The target is the ethyl tert-butyl ether degradation protein EthD from Pseudomonadota.

Target sequence: MFIRCAFFQGNVKPGMEDAFNRYIRDNLVPLWTRFPGAQEVRVLRQVESDVADPHFGMVLSVRYPSREAIEIALASEVRMKSKEVSKDMIAMFDGTVFHTVFSADEYALPTD

Starting nanobody, numbered sequentially along the chain: EVQLVESGGGLVQAGGSLRLSCVASGIIISGRLMAWYRQPPGNERDWVATILNDVTAYADSVKGRFTVSRDNAKNTLYLQMNSLEPEDTATYYCWDKKADIWGQGTLVTVSS

All structures and binding outcomes here are computational predictions, and none comes from an assay.

L33Q/A57L presumably makes the nanobody a far poorer binder than the starting sequence. Binder L33 in CDR1 rests against target helix residues E71, I72 and A75, while A57 in CDR2 grazes target P36 and I72. The mutant cannot be placed reliably on the target. A polar glutamine may suit that helix poorly, but either substitution could be responsible.

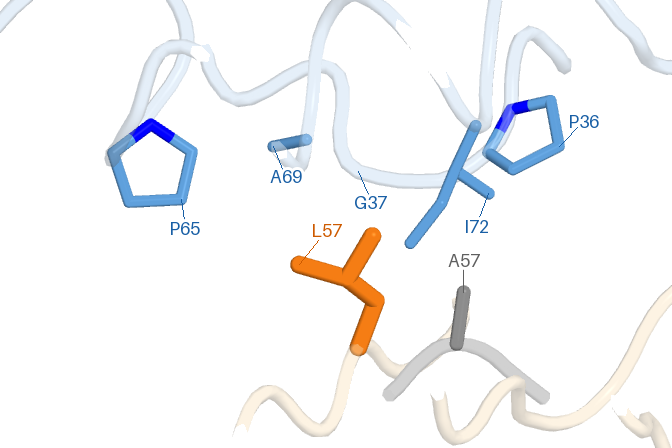
A57L near target P36, G37, P65, A69 and I72, with the old side chain gray, the new one orange and target residues blue. Throughout, dashed lines are the polar contacts of just the one model drawn; the description keeps to bonds found in a majority of the models.

With I51T, modelled binding rises, and this mutant becomes the parent sequence for subsequent substitutions. In CDR2, I51 makes no consistent contact with the target, and the smaller, polar threonine only brushes target I72. So little contact does not explain the gain.

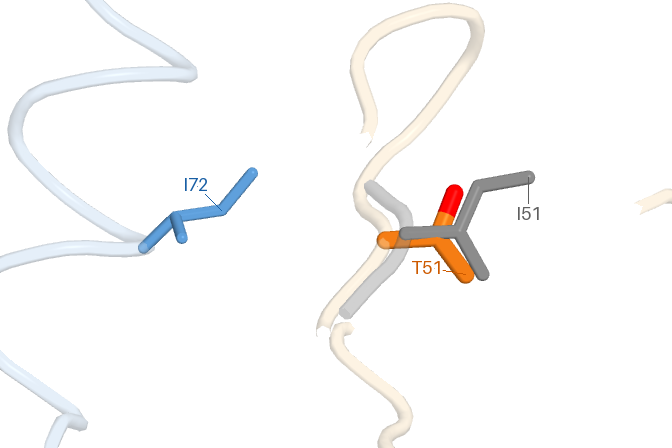
I51T beside target I72.

For T56A/K97P, predicted binding is greatly weakened relative to the parent sequence. Binder T56 in CDR2 skims target I72, and K97 in CDR3 lies against target A75. The mutant has no dependable binding mode. Proline may distort CDR3, although its effect cannot be separated from that of T56A.

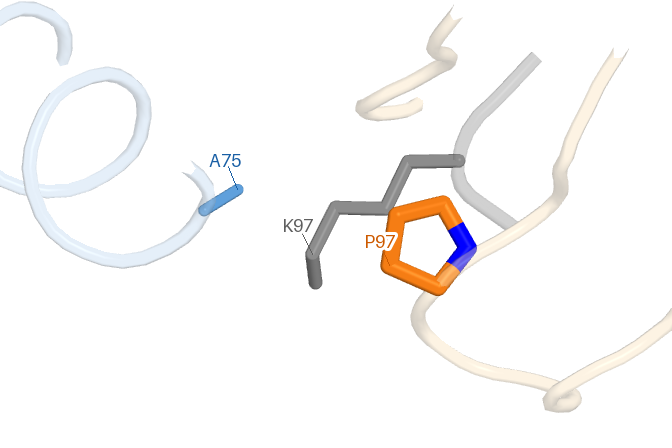
K97P beside target A75.

The V55L mutant has much lower computed affinity than the parent sequence. V55 in CDR2 sits against target E68 and I72, whereas with leucine no convincing complex forms. The longer side chain may be hard to accommodate in this version of the interface.

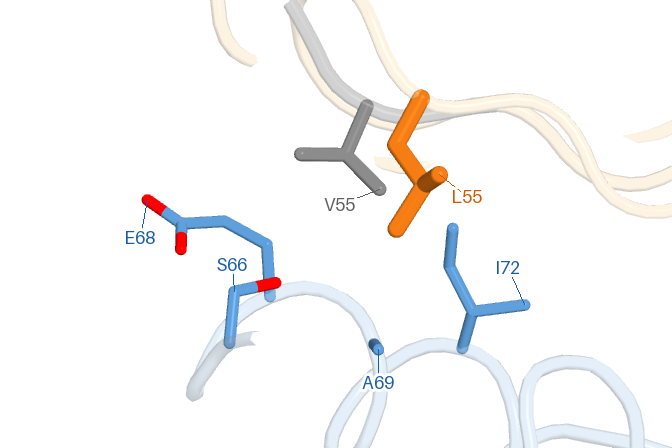
V55L with target S66, E68, A69 and I72.

The modelled grip of the T50I mutant loosens. T50 in CDR2 contacts target I72, and isoleucine keeps that contact while reaching target S76. However, binder D46 now lies near target E77, and repulsion between the two carboxylates may outweigh the added packing.

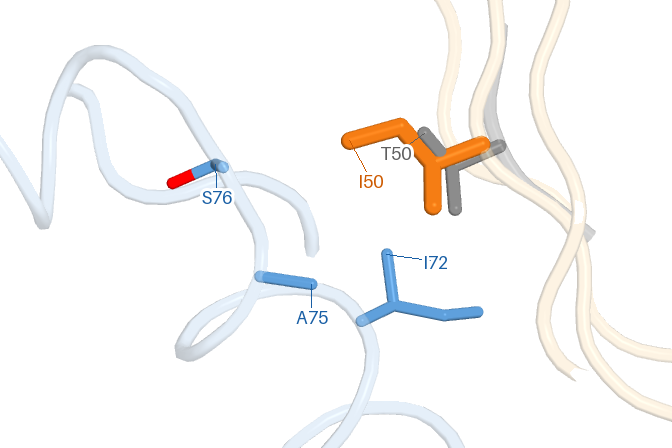
T50I with target I72, A75 and S76.

L33V is expected to reduce binding sharply. Leucine lies against target E71, I72 and A75, but the shorter valine only grazes E71 and A75. Binder W95 in CDR3 gains contact with target A75, which apparently does not make up for the lost packing.

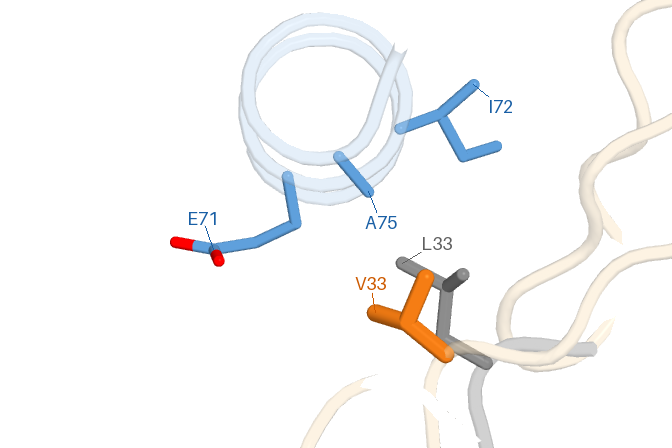
L33V with target E71, I72 and A75.

T51I/K98E presumably leaves the binder inferior to the parent sequence. Binder residue 51 just brushes target I72 either way, and CDR3 residue 98 has no lasting target contact with either charge. The contacts offer no explanation, though the loss is consistent with undoing I51T.

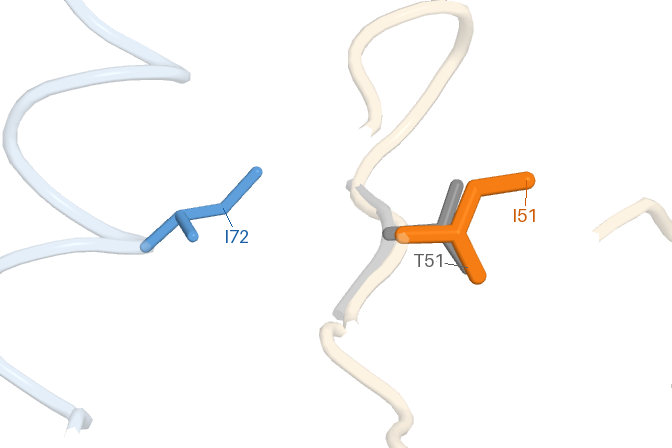
T51I beside target I72.

With L52E/N53P, modelled binding drops steeply. In CDR2, L52 nestles against target E68, E71 and I72, and N53 touches and hydrogen-bonds to target E68. The mutant finds no reliable placement. Glutamate would bring negative charge up to two acidic residues, and proline removes the hydrogen-bonding amide, so both are plausible causes.

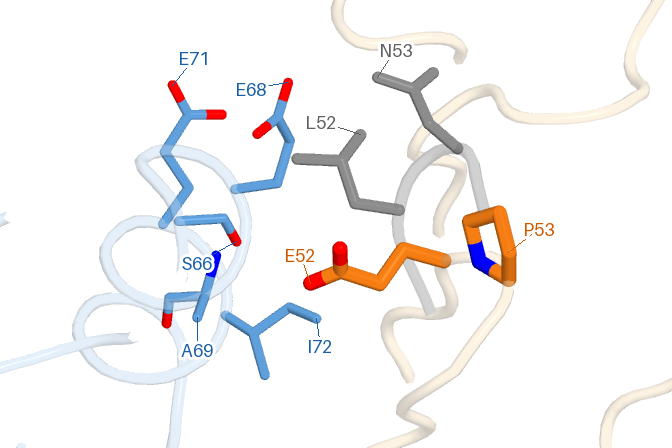
L52E/N53P with target S66, E68, A69, E71 and I72.

For T50P/A57F, predicted binding is greatly improved, and the pair joins I51T in the parent sequence. Where binder A57 only skimmed target P36 and I72, the phenylalanine ring lies against P36, G37, P65, A69 and I72. Binder P50 keeps threonine's contact with target I72 and adds P36. Both substitutions plausibly help cover this largely nonpolar patch, but neither is tested alone. The framework also engages: binder Y37 hydrogen-bonds to the backbone of target E77, and binder E44 and R45 form salt bridges with target K81 and E77, respectively.

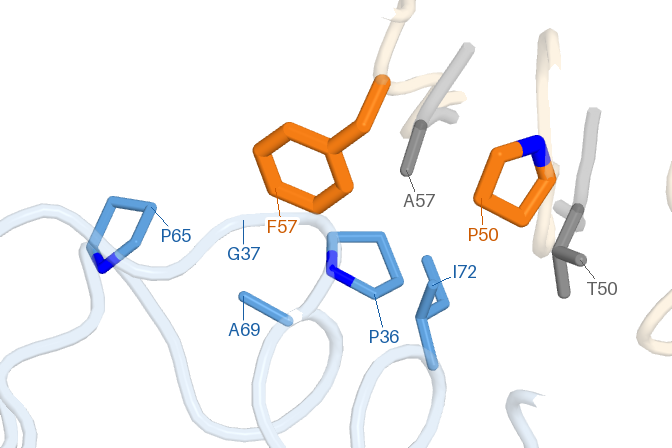
T50P/A57F with target P36, G37, P65, A69 and I72.

The L33I/F57Y mutant has far lower computed affinity than this new parent sequence. Binder L33 meets the target helix and F57 covers the patch around target P36, but the mutant yields no trustworthy complex. Isoleucine branches closer to the backbone, and tyrosine brings a hydroxyl to a nonpolar surface. Either could spoil the fit.

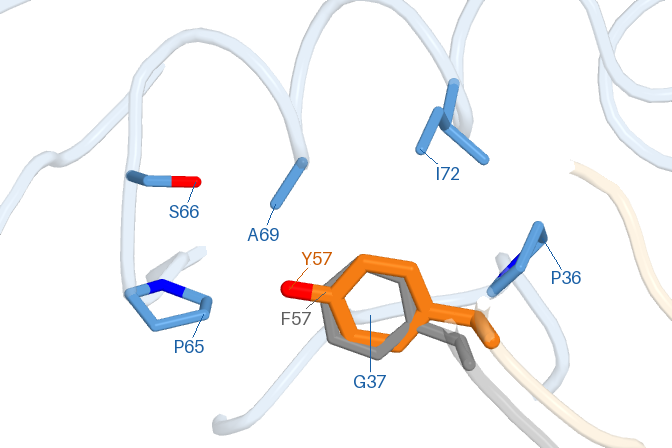
F57Y with target P36, G37, P65, S66, A69 and I72.

The predicted grip of P50Y/V55I loosens. Binder Y50 retains target P36 and I72, adds S76 and hydrogen-bonds to the E77 backbone, while I55 keeps valine's partners. Elsewhere, binder D46 loses its salt bridge to target R34, binder W47 loses its hydrogen bond to that residue's backbone, and binder F57 leaves target P65. The bulky tyrosine may gain its contacts by shifting the rest of the interface.

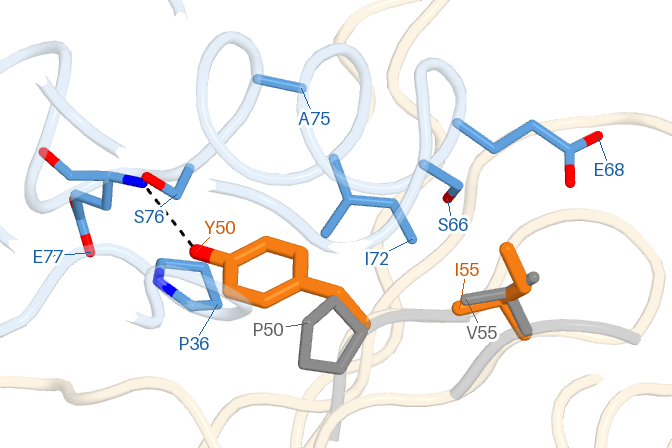
P50Y/V55I with target residues including P36, E68, I72, S76 and E77.

P50H/F57L is expected to reduce binding severely. Binder P50 and F57 both press against target P36 and I72, and with both replaced the nanobody has no well-defined position. Histidine is larger and more polar than proline, and leucine lacks the broad aromatic face, so both may degrade this shared packing.

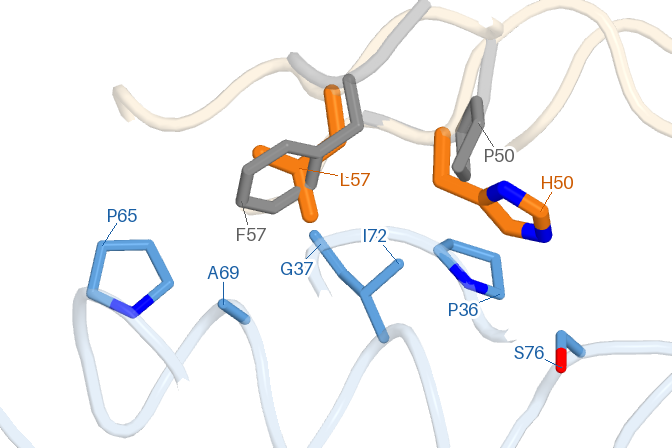
P50H/F57L with target P36, G37, P65, A69, I72 and S76.

L52W presumably makes a weaker binder than the parent sequence. Tryptophan meets the same target residues as leucine, E68, E71 and I72, while binder L33 loses its contact with target E71. The large ring may disturb nearby packing without gaining a partner of its own.

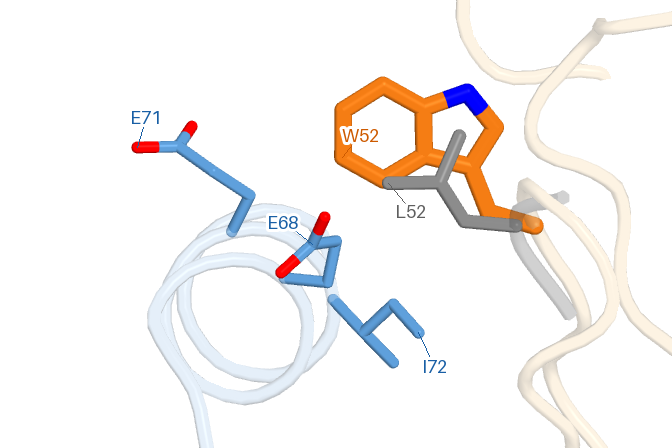
L52W with target E68, E71 and I72.

With I28T/V55L, modelled binding rises, and both substitutions enter the parent sequence. Binder L55 keeps valine's contacts with target E68 and I72 and extends to A69. CDR1 residue 28 makes no persistent target contact before or after. V55L alone fared very poorly before T50P/A57F, so the remodelled interface may now accommodate leucine, though an indirect effect of I28T is also possible.

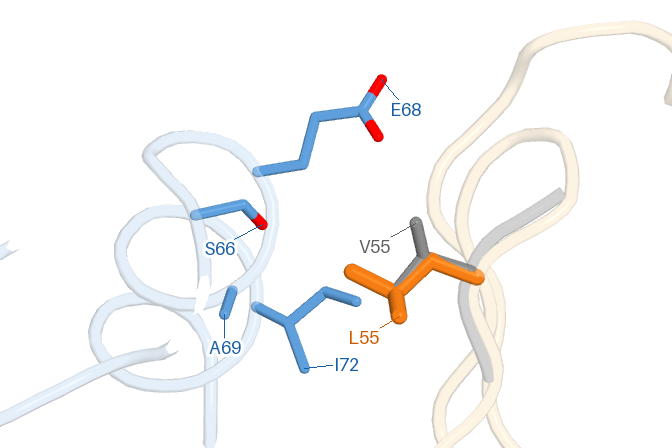
V55L with target S66, E68, A69 and I72.

For L33H, predicted binding is about unchanged, and the parent sequence keeps leucine. Histidine retains contact with target I72 but gives up E71 and A75. The contacts do not show why this smaller footprint is tolerated.

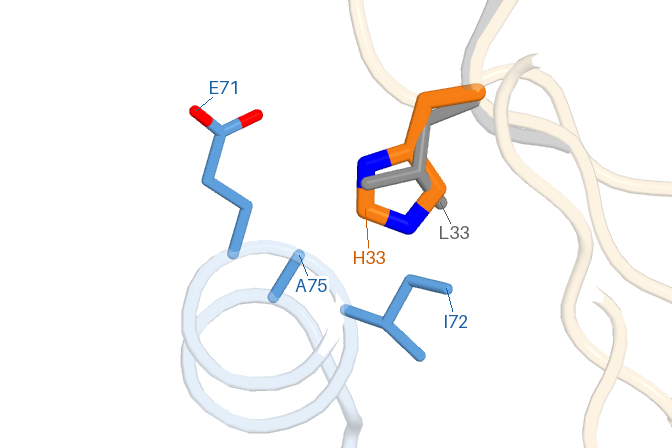
L33H with target E71, I72 and A75.

The L33F/L52F mutant has much lower computed affinity than the parent sequence. The two binder leucines share target E71 and I72, and with phenylalanines no credible bound arrangement emerges. Two rigid rings may crowd this stretch of helix, although either one might be enough.

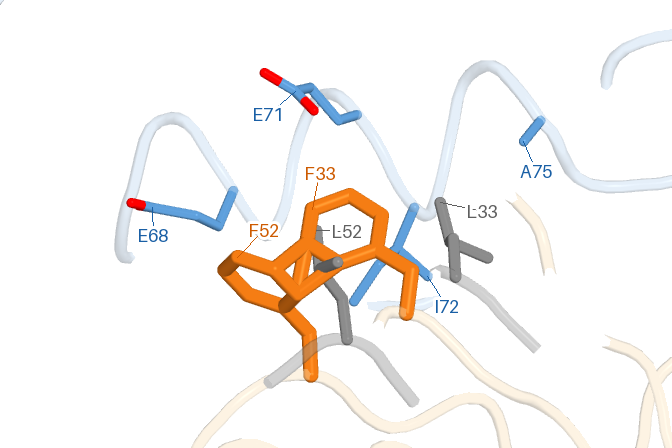
L33F/L52F with target E68, E71, I72 and A75.

The modelled grip of L33V/W95L loosens greatly. Here binder V33 still reaches target E71, I72 and A75, but L95 in CDR3 loses the contact that tryptophan makes with target A75. That loss may contribute, yet L33V alone is already very damaging in an earlier parent sequence, so W95L cannot be singled out.

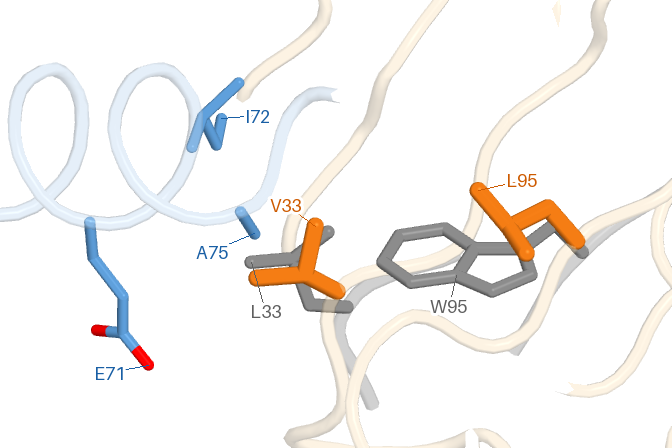
L33V/W95L with target E71, I72 and A75.

The best design overall is I28T/T50P/I51T/V55L/A57F. It is predicted to bind far better than the starting nanobody, and its interface is modelled with confidence.

Final sequence: EVQLVESGGGLVQAGGSLRLSCVASGITISGRLMAWYRQPPGNERDWVAPTLNDLTFYADSVKGRFTVSRDNAKNTLYLQMNSLEPEDTATYYCWDKKADIWGQGTLVTVSS

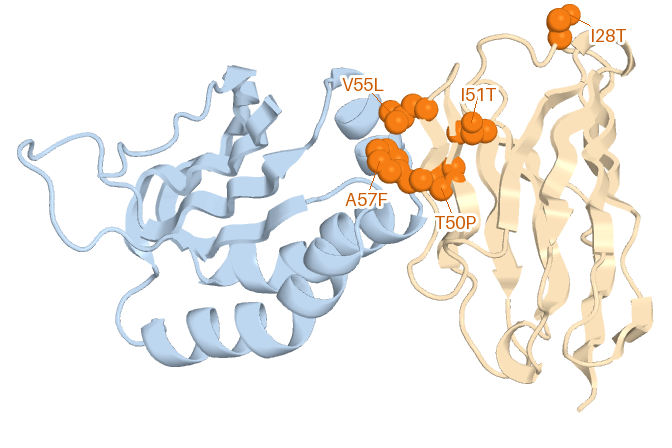
The whole final complex, with the target pale blue, the binder pale orange and side chains that differ from the start as orange spheres.

The predictions favor a binder that fits nonpolar side chains around target I72 and extends onto the loops at target P36, G37 and P65. The largest gain comes from pairing a compact proline at binder position 50 with phenylalanine at 57. Leucines at binder positions 33 and 52 suit the target helix from E68 to A75, with histidine tolerated at 33. Leucine at 55 is favored only in the company of P50, F57 and T28, and threonine is preferred at 51 despite making little contact.

Around this core, the preferred design keeps complementary polar groups. Binder N53 hydrogen-bonds to target E68, and framework E44, R45 and D46 pair with target K81, E77 and R34, respectively. Binder Y37 and W47 hydrogen-bond to the target backbone, while binder W95 and K97 lie against target A75 and binder W102 against target E77. None of these binder positions is varied alone, so their value is inferred from the modelled structure.

The predictions argue against valine at binder position 33, tryptophan at 52 and isoleucine at 50. Combined substitutions also suggest, less certainly, avoiding large rings at 50, tyrosine or leucine at 57, paired phenylalanines at 33 and 52, proline at 53 or 97, and negative charge facing the target's glutamates. Extra contacts at one position tend to be favored only when the surrounding packing and charge pairing survive.